# Fitting an antibody to an arginine-rich surface

Arginine is an awkward residue to bury. Its charged tip needs partners to replace water, while its flat face and long stem can rest against nonpolar groups. The site here, on an excisionase-family DNA-binding domain from Mycobacteriaceae, is crowded with arginines, and the binder is an antibody Fv. All structures and binding effects below come from building and scoring computer models, not from measurement.

Target: MTVEANTLAAQIAALITAAQVATTPSPREPLVPTLFTVPEAAKHLRCAESTVWQLLRARELRSTRVGRRRFIPADAITEYLAGMSA

Starting antibody: VH: EVQLLESGPELVRLGASVKVSCKASGYTFTDSEFYWVKQSHGKSLEWIGYIDVEFDKTSYNQKFKGKATLTVDKSSSTAFMHLNSLTSEDSAVYYCARTDTLGPDGMESEYWGQGTSVTVSS VL: DIVMTQAAPSVPVTPGESVSISCRSSKSLTDSDGISYLYWFLQRPGQSPQLLIYRASNRLSGVPDRFSGSGSGTAFTLRISKVEAEDVGVYYCMQDTGDTDTFGGGTKLDVK

The two are predicted to dock like this:
Amino acid sequence: MTVEANTLAAQIAALITAAQVATTPSPREPLVPTLFTVPEAAKHLRCAESTVWQLLRARELRSTRVGRRRFIPADAITEYLAGMSA
Amino acid sequence: EVQLLESGPELVRLGASVKVSCKASGYTFTDSEFYWVKQSHGKSLEWIGYIDVEFDKTSYNQKFKGKATLTVDKSSSTAFMHLNSLTSEDSAVYYCARTDTLGPDGMESEYWGQGTSVTVSS
Amino acid sequence: DIVMTQAAPSVPVTPGESVSISCRSSKSLTDSDGISYLYWFLQRPGQSPQLLIYRASNRLSGVPDRFSGSGSGTAFTLRISKVEAEDVGVYYCMQDTGDTDTFGGGTKLDVK
């Protein structure tokens, strides 16, 4: 009985733990800061990549370079969208 | 029209310094990245480093750290390369090149200067 | 530093023939975006280098269709079909994956 009771208790504990894991959302840690490539920014803004390049050249969308690659910071997208909704 | 005009030939003594200029015209200077290339007589191309005008950022080939210093002057639309402590191994043709940093291809608008000959005499 | 190797220092060719020039890198030039940052330049005798191919396979505007680039990762090829006399010069590959660029040693195309 003690062996069976211990096994059952272990099985119940495993089921409770599995249920808690299944019902607990796994938070995805936000990356701060988040940088978008031009293709990623185009997808996020739901526009063509050529439109993103036009916005960058017009200085309407802020960007930076990491090494020699151009990226759009997440807050630059937020700033741009806030300006559009006015 | 985009043009890059490099400074004229230099004959310099061992241990001296030289400053090569690369004057850009016909394009927005701040949208530019300039890089420099060394070519010793009869030899391959060696990349020296770049300078990004918008962010005033430089990076150098490890071989040229301490030898070359890259700068820009926005008011004259000119990129510069300073070489110090010259030796005979520094005798070469030096090219500047410019690329557009605000386009998908990066290199699509690449332009080259005509080259500056630097001769180090003993 | 990424080492770029062009194994053939020169290649003789007869006008009208096709030729391939190889370039290898010591590390993959393919970034997380799937793009290979490999460039091909031609230096004609007495001239500055000029760009022919960007990002492995894209011809610069004004470059004849007989030039094509291929490859990914660490192995790249420049193909010239129907070589013409003006194609003479030294061909260089260059990588642009980080803060430093590296040229290959060059391959001279000796058009007879």
């Amino acid at each position: 009985m003690t062996v069976e009771a211990n096994t059952l208790a272990a099985q119940i504990a495993a089921l409770i733990t599995a249920a808690q894991v299944a019902t607990t959302p796994s938070p995805r840690e936000p990356l701060v800061p988040t940088l978008f490539t031009v293709p990623e920014a185009a997808k996020h803004l739901r526009c063509a990549e050529s439109t993103v390049w036009q916005l960058l050249r017009a200085r309407e969308l802020r960007s930076t370079r990491v090494g020699r690659r151009r990226f759009i910071p997440a807050d630059a997208i937020t700033e741009y969208l806030a300006g559009m909704s006015a | 029209e985009v043009q890059l005009l490099e400074s004229g030939p230099e004959l310099v003594r061992l241990g001296a310094s030289v400053k090569v200029s690369c004057k850009a015209s016909g394009y927005t200077f701040t949208d530019s990245e300039f890089y420099w290339v060394k070519q010793s007589h009869g030899k391959s191309l060696e990349w020296i480093g770049y300078i990004d005008v918008e962010f005033d950022k430089t990076s150098y080939n490890q071989k040229f750290k301490g030898k070359a210093t890259l700068t820009v002057d926005k008011s004259s639309s000119t990129a510069f390369m300073h070489l110090n402590s010259l030796t005979s191994e520094d005798s070469a043709v030096y090219y500047c090149a410019r690329t557009d940093t605000l386009g998908p291809d990066g290199m699509e608008s690449e332009y080259w200067g005509q080259g500056t000959s630097v001769t180090v005499s003993s | 530093d990424i080492v770029m190797t062009q194994a053939a220092p020169s290649v003789p060719v007869t006008p009208g023939e096709s030729v391939s020039i190889s370039c290898r890198s010591s590390k993959s030039l393919t970034d997380s975006d799937g793009i290979s940052y490999l460039y091909w330049f031609l230096q004609r005798p007495g001239q500055s280098p000029q760009l022919l191919i960007y990002r492995a396979s894209n011809r610069l505007s004004g470059v004849p269709d007989r030039f094509s680039g291929s490859g990914s990762g660490t192995a790249f090829t420049l193909r010239i079909s129907k070589v013409e006399a003006e194609d003479v010069g030294v061909y260089y590959c260059m990588q642009d994956t980080g803060d430093t660029d590296t040229f290959g040693g060059g391959t001279k195309l000796d058009v007879k």

Numbering runs sequentially along each chain. Antibody residues are marked heavy or light; unmarked residues belong to the target. Each variant is built on, and compared with, the current lead, initially the starting antibody.

## Light D31E + Y37F

Q: In CDR-L1, light Asp31 forms a salt bridge with Arg69, and light Tyr37 rests against it. What do a longer acid and a ring without its hydroxyl do?

A: The prediction is about level, so the lead stays. Both contacts survive in a shifted pose, suggesting that neither requires the exact original side chain.

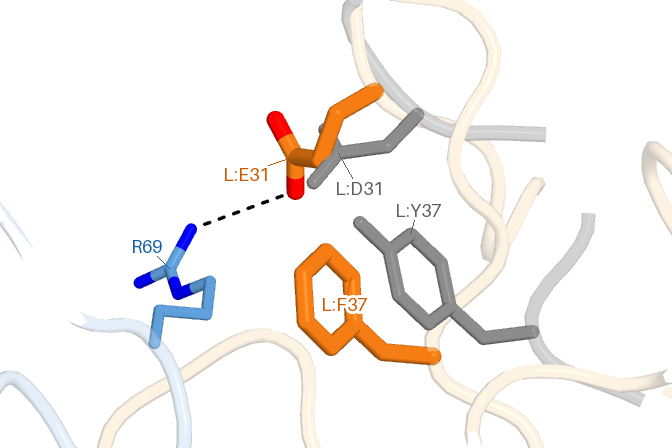
Light D31E + Y37F at Arg69, with old side chains gray, new ones orange and target residues blue. Each close-up shows one of several predicted models, with close polar atoms joined by dashes; the text counts only contacts that most of the models share.

## Heavy L102S + light T97W

Q: Heavy Leu102 in CDR-H3 lies against Arg57 and Arg70, with a backbone hydrogen bond to Arg57. Light Thr97 grazes Arg69. What if the first shrinks and the second grows?

A: The variant scores about the same and is set aside. Heavy Ser102 keeps only the backbone bond, and light Trp97 remains peripheral. The pose moves, and new hydrogen bonds elsewhere may offset the lost packing.

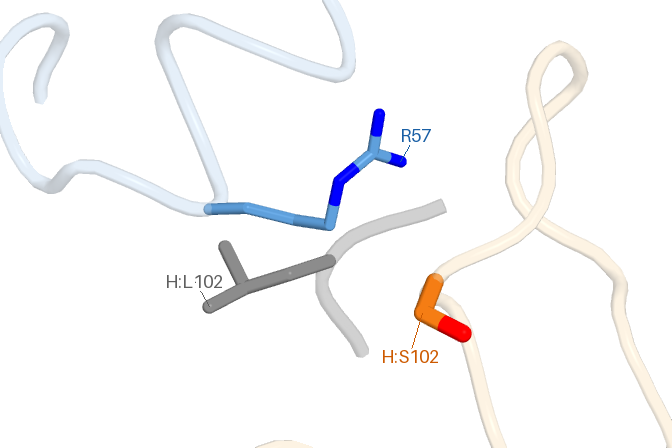
Heavy L102S beside Arg57.

## Heavy D52E + F55H

Q: In CDR-H2, heavy Asp52 pairs with Arg65, and heavy Phe55 covers Thr64 and Arg65. How do a longer acid and a more polar ring fare?

A: Predicted stability hardly changes, and the lead stands. The pose shifts, heavy Glu52 only brushes Arg65, and heavy His55 makes no lasting contact. Why these losses cost so little is unclear.

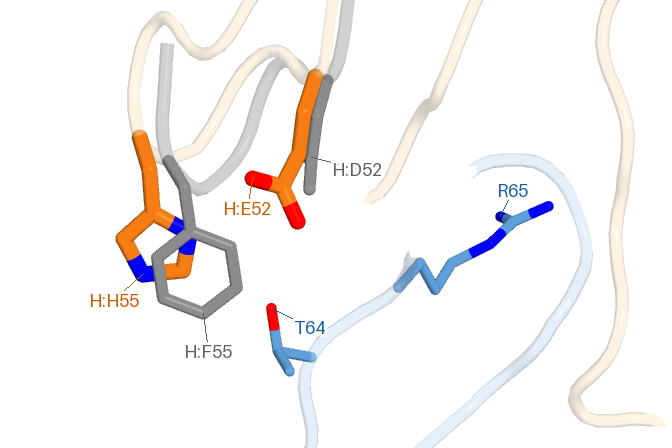
Heavy D52E + F55H with Thr64 and Arg65.

## Heavy Y50F + D52L

Q: Heavy Tyr50 leans on Arg68, and heavy Asp52 pairs with Arg65. What happens when both lose their polar groups?

A: The pair is predicted to destabilize the complex and is dropped. No reliable pose emerges. Leaving these arginines fewer polar partners may be costly, but the edits cannot be separated.

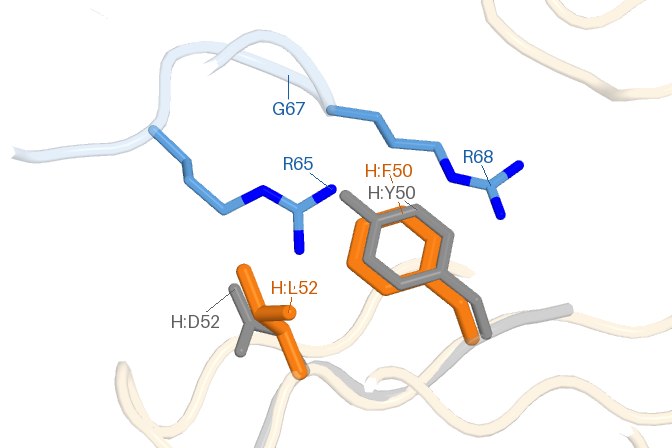
Heavy Y50F + D52L near Arg65, Gly67 and Arg68.

## Heavy P104L + light D31L

Q: Heavy Pro104 sits against Trp53 on the target's helix, and light Asp31 pairs with Arg69. What does leucine do at both positions?

A: It is a near tie in the prediction, leaving the lead in place. Heavy Leu104 leaves Trp53 and grazes Arg57, while light Leu31 lies against Arg69. In the shifted pose, packing may partly substitute for charge pairing.

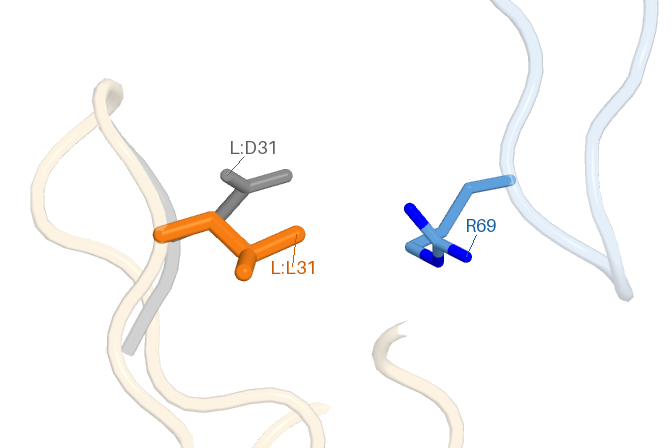
Light D31L beside Arg69.

## Heavy T101V + light D101T

Q: Heavy Thr101 touches Arg65 and hydrogen-bonds to Arg70 through both backbone and side chain. Light Asp101 pairs with Arg68. What follows from removing the hydroxyl and the charge?

A: The variant scores alongside the lead without replacing it. Heavy Val101 now meets Trp53, and light Thr101 loses steady contact. The pose rearranges, and fresh aromatic packing on Arg57 and Arg68 may compensate.

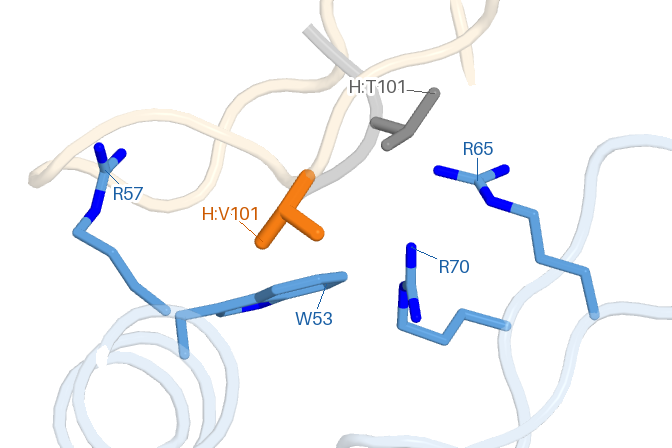
Heavy T101V with Trp53, Arg57, Arg65 and Arg70.

## Heavy P104I + light Y37I

Q: The rings of heavy Pro104 and light Tyr37 meet Trp53 and Arg69, respectively. How does isoleucine serve in their place?

A: This variant comes out behind in the prediction and is discarded. Its placement is too uncertain to read contacts. A branched side chain may replace either ring poorly.

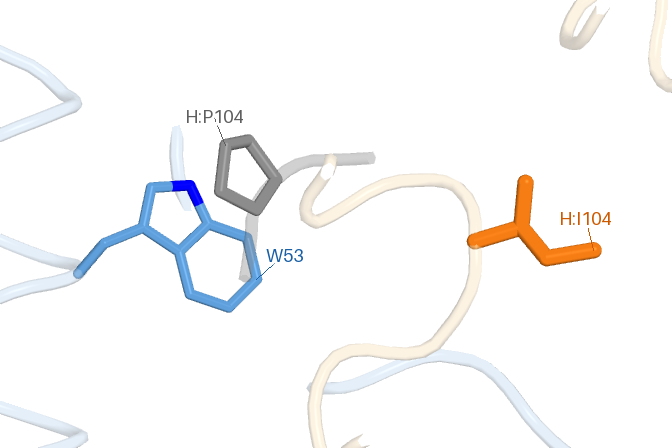
Heavy P104I beside Trp53.

## Light D31G + T97R

Q: Light Asp31 pairs with Arg69, which light Thr97 just reaches. What do glycine and arginine do here?

A: They score below the lead, which stays. The model settles on no dependable pose. Removing an acid while adding a positive charge near Arg69 plausibly creates repulsion.

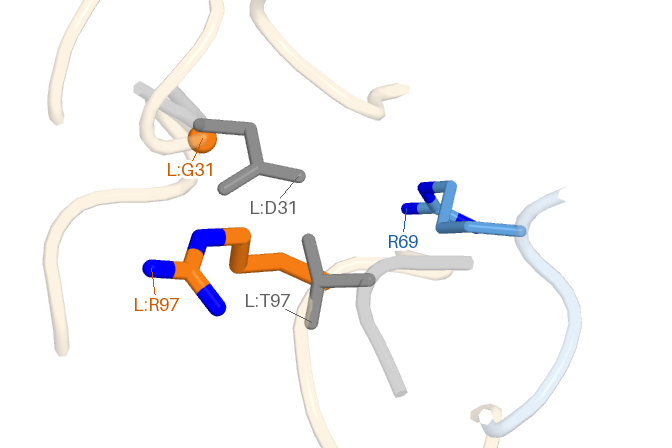
Light T97R + D31G around Arg69.

## Heavy E54V + light Y37R

Q: Heavy Glu54 bridges Arg59 and Arg70, while light Tyr37 flanks Arg69. What if they become valine and arginine?

A: The edits are predicted to destabilize the complex and are not kept. No trustworthy pose remains. Again the antibody becomes more positive against a positive surface, a likely liability.

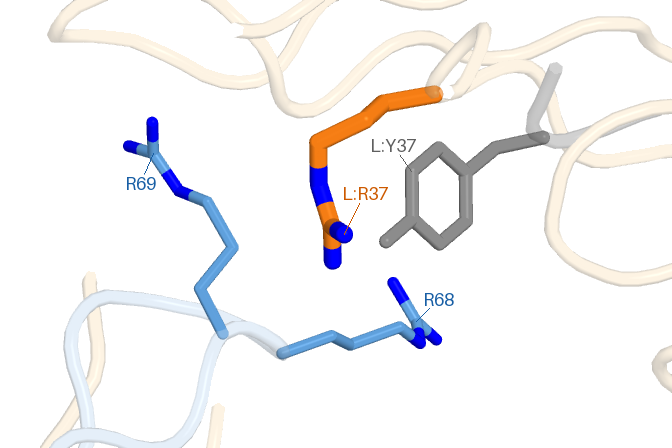
Light Y37R near Arg68 and Arg69.

## Heavy F55G

Q: Heavy Phe55 covers Thr64 and Arg65. What happens without its side chain?

A: The prediction barely moves, and the lead is unchanged. Heavy Gly55 makes no steady contact, but heavy Glu54 gains a salt bridge with Arg65. The ring appears dispensable, perhaps because its neighbor compensates.

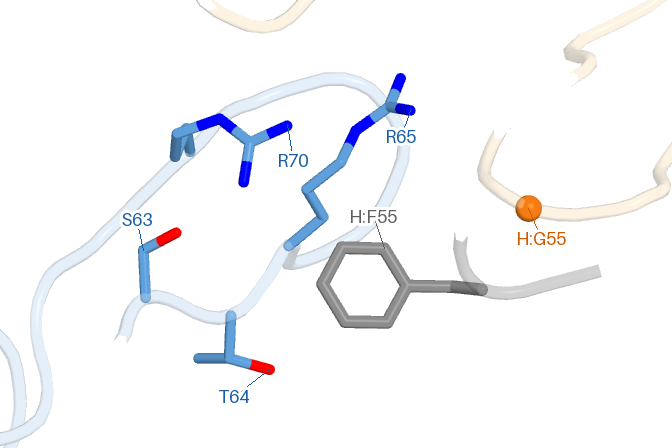
Heavy F55G with Ser63, Thr64, Arg65 and Arg70.

## Heavy Y27R + K57A

Q: Heavy Tyr27 in CDR-H1 has no regular target contact, and heavy Lys57 in CDR-H2 skims Gly67. What if one gains a positive charge and the other loses it?

A: The variant falls behind in the prediction and is left aside. Its pose is unresolved, and the sparse original contacts do not explain the decline.

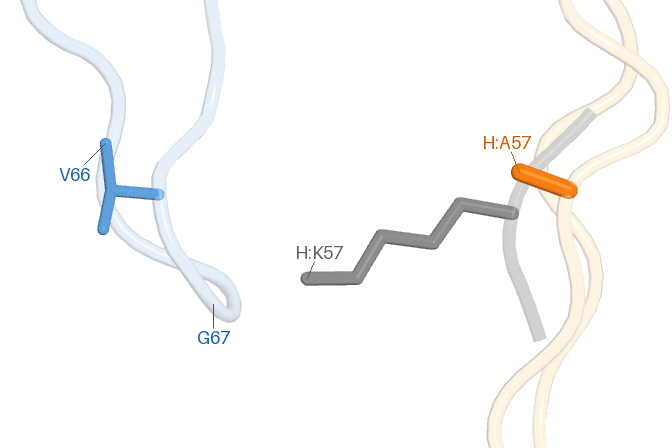
Heavy K57A near Val66 and Gly67.

## Heavy Y27W

Q: Heavy Tyr27 does not steadily engage the target. What does a larger aromatic ring do?

A: It scores roughly even, so the lead holds. Heavy Trp27 finds no steady partner either, probably leaving its extra surface unused.

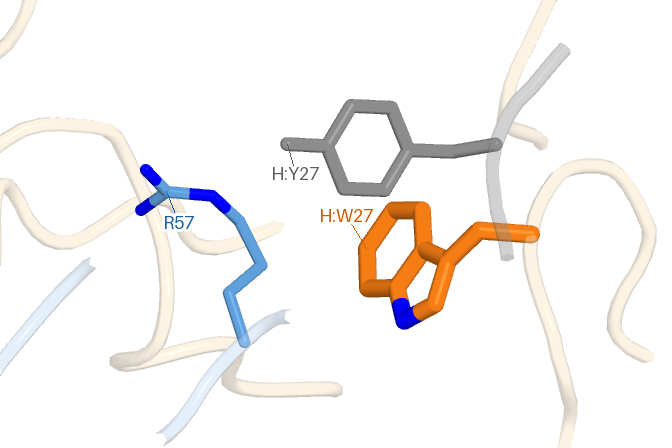
Heavy Y27W, shown with Arg57.

## Light Y37I + D99E

Q: Light Tyr37 rests on Arg69, and light Asp99 in CDR-L3 brushes Gly67 and Arg68. How do isoleucine and a longer acid fare?

A: The variant scores below the lead and is dropped, with no convincing pose. Both variants carrying light Ile37 fall behind, whereas the one with phenylalanine holds level. This hints at an aromatic preference, though each includes another edit.

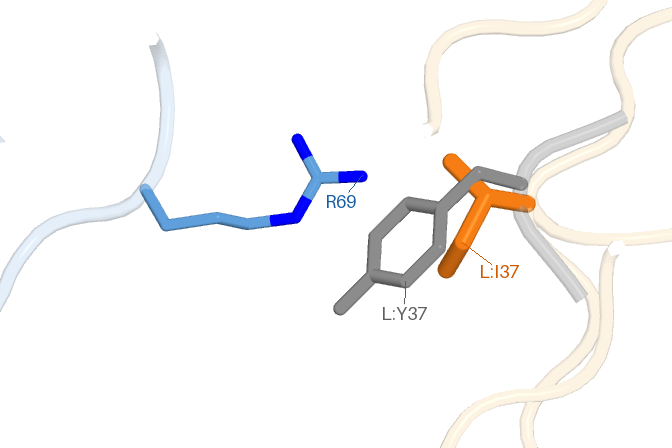
Light Y37I beside Arg69.

## Heavy E54D + light D96Q

Q: Heavy Glu54 bridges Arg59 and Arg70, and light Asp96 in CDR-L3 pairs with Arg68. What if the first shortens and the second becomes neutral?

A: The pair comes out ahead in the prediction and becomes the current lead. Heavy Asp54 keeps only Arg59, while light Gln96 lies against Arg68. That arginine already has other acidic partners, so glutamine might relieve crowded negative charge, but neither edit is tested alone.

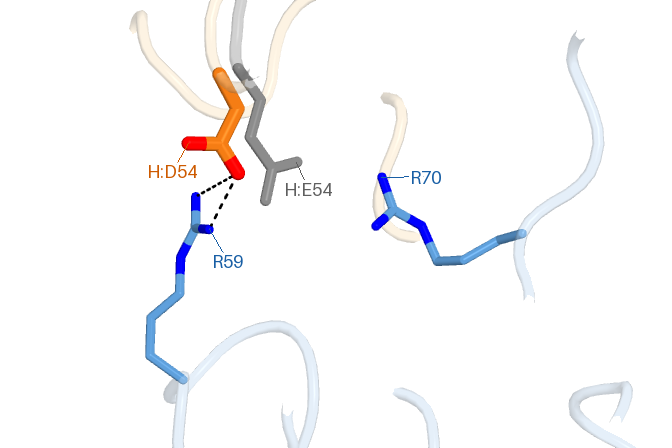
Heavy E54D with Arg59 and Arg70.

## Heavy P104S + light D31S

Q: Heavy Pro104 meets Trp53, and light Asp31 pairs with Arg69. What does serine do at both?

A: Predicted stability drops, so the lead is retained. Heavy Ser104 loses Trp53, and light Ser31 scarcely reaches Arg69. Unlike the earlier leucines, the serines may be too small to offer replacement packing.

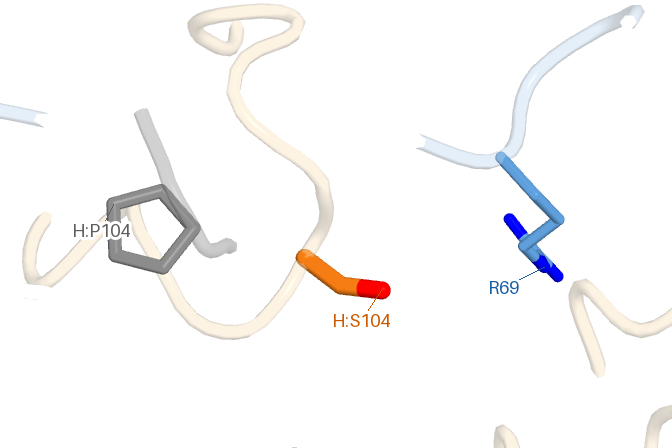
Heavy P104S, in a view that includes Arg69.

## Heavy L102Y

Q: Heavy Leu102 lies against Arg57 and Arg70, its backbone bonded to Arg57. What does tyrosine do here?

A: This single edit is predicted to stabilize the complex and is carried forward. Heavy Tyr102 keeps those contacts, extends over Leu56 and Arg59, and hydrogen-bonds to Arg59 and Arg70. The backbone of heavy Thr30 also bonds to Arg59. A broad ring with a polar tip probably suits both the faces and the ends of these arginines.

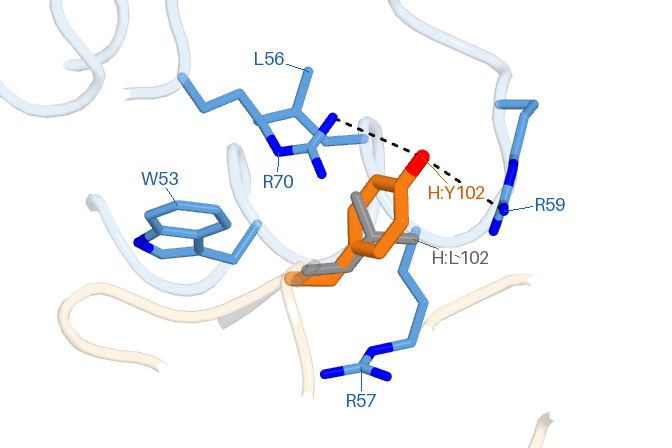
Heavy L102Y among Trp53, Leu56, Arg57, Arg59 and Arg70.

## Heavy E33Q + Y102L

Q: Heavy Glu33 in CDR-H1 bridges Arg65 and Arg68, while heavy Tyr102 contacts Leu56, Arg57, Arg59 and Arg70. What if the acid becomes an amide and leucine returns?

A: The variant scores far below the lead and is discarded. Heavy Gln33 still touches both arginines and hydrogen-bonds to Arg68, but cannot form salt bridges. Heavy Leu102 meets Trp53, Leu56 and Arg70, and Arg57 loses its bridges to heavy Asp31 and Asp100. The drop looks larger than tyrosine's earlier gain, suggesting that the lost charge also matters.

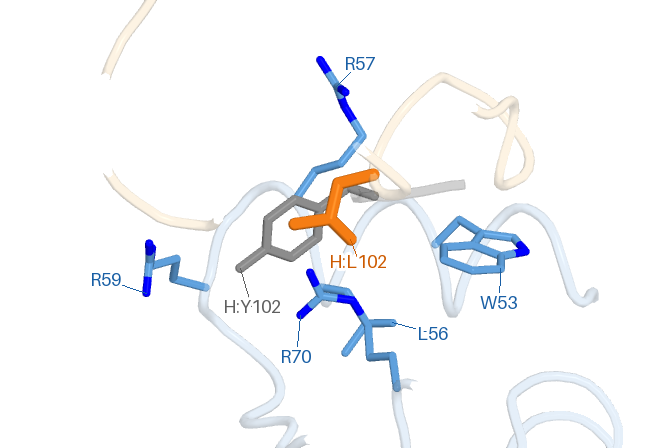
Heavy Y102L with Trp53, Leu56, Arg57, Arg59 and Arg70.

## Heavy D54E + G103T

Q: Heavy Asp54 pairs with Arg59, and heavy Gly103 in CDR-H3 grazes Trp53. What do glutamate and threonine bring?

A: Together they score above the lead and replace it. Heavy Glu54 again reaches both Arg59 and Arg70, while heavy Thr103 lightly touches Trp53 and Arg57. The restored bridge or a stiffer loop could explain the gain.

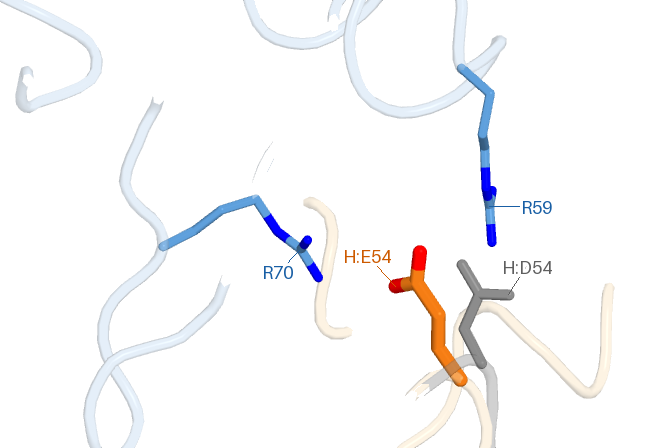
Heavy D54E with Arg59 and Arg70.

## The resulting design

This last variant is the best overall and scores far above the start in the prediction, with a confidently modelled interface. It carries heavy L102Y + G103T + light D96Q; heavy position 54 is back to glutamate.

Final antibody: VH: EVQLLESGPELVRLGASVKVSCKASGYTFTDSEFYWVKQSHGKSLEWIGYIDVEFDKTSYNQKFKGKATLTVDKSSSTAFMHLNSLTSEDSAVYYCARTDTYTPDGMESEYWGQGTSVTVSS VL: DIVMTQAAPSVPVTPGESVSISCRSSKSLTDSDGISYLYWFLQRPGQSPQLLIYRASNRLSGVPDRFSGSGSGTAFTLRISKVEAEDVGVYYCMQQTGDTDTFGGGTKLDVK

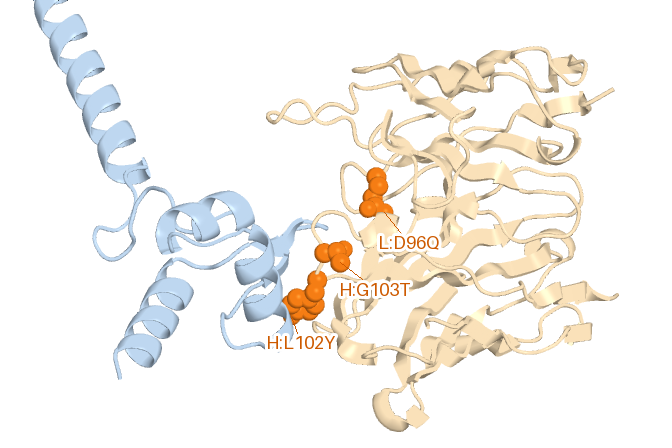
The whole final complex, with the target pale blue, the antibody pale orange and side chains that differ from the start as orange spheres.

## What this target wants

The predictions favor well-placed acids combined with packing against the arginines. The heavy chain carries most of the interface: heavy Asp31 and Asp100 pair with Arg57, heavy Asp31 and Glu54 with Arg59, heavy Glu54 with Arg70, heavy Glu33 and Asp52 with Arg65, and heavy Glu33 and light Asp101 with Arg68.

The clearest preference is for tyrosine at heavy 102, where it both packs and hydrogen-bonds. Nearby, heavy Thr101 bonds to Arg70 and heavy Pro104 meets Trp53. Arg68 accepts neutral neighbors in heavy Tyr50 and light Gln96, so not every position needs an acid. Heavy Phe55 appears optional.

The evidence on what to avoid comes from paired edits and is less certain. The predictions disfavor neutralizing heavy Glu33, stripping polarity from heavy 50 and 52 together, and adding arginine near Arg69. They also lean against very small residues at light 31 and nonaromatic ones at light 37, although neither position holds a steady contact in the final model.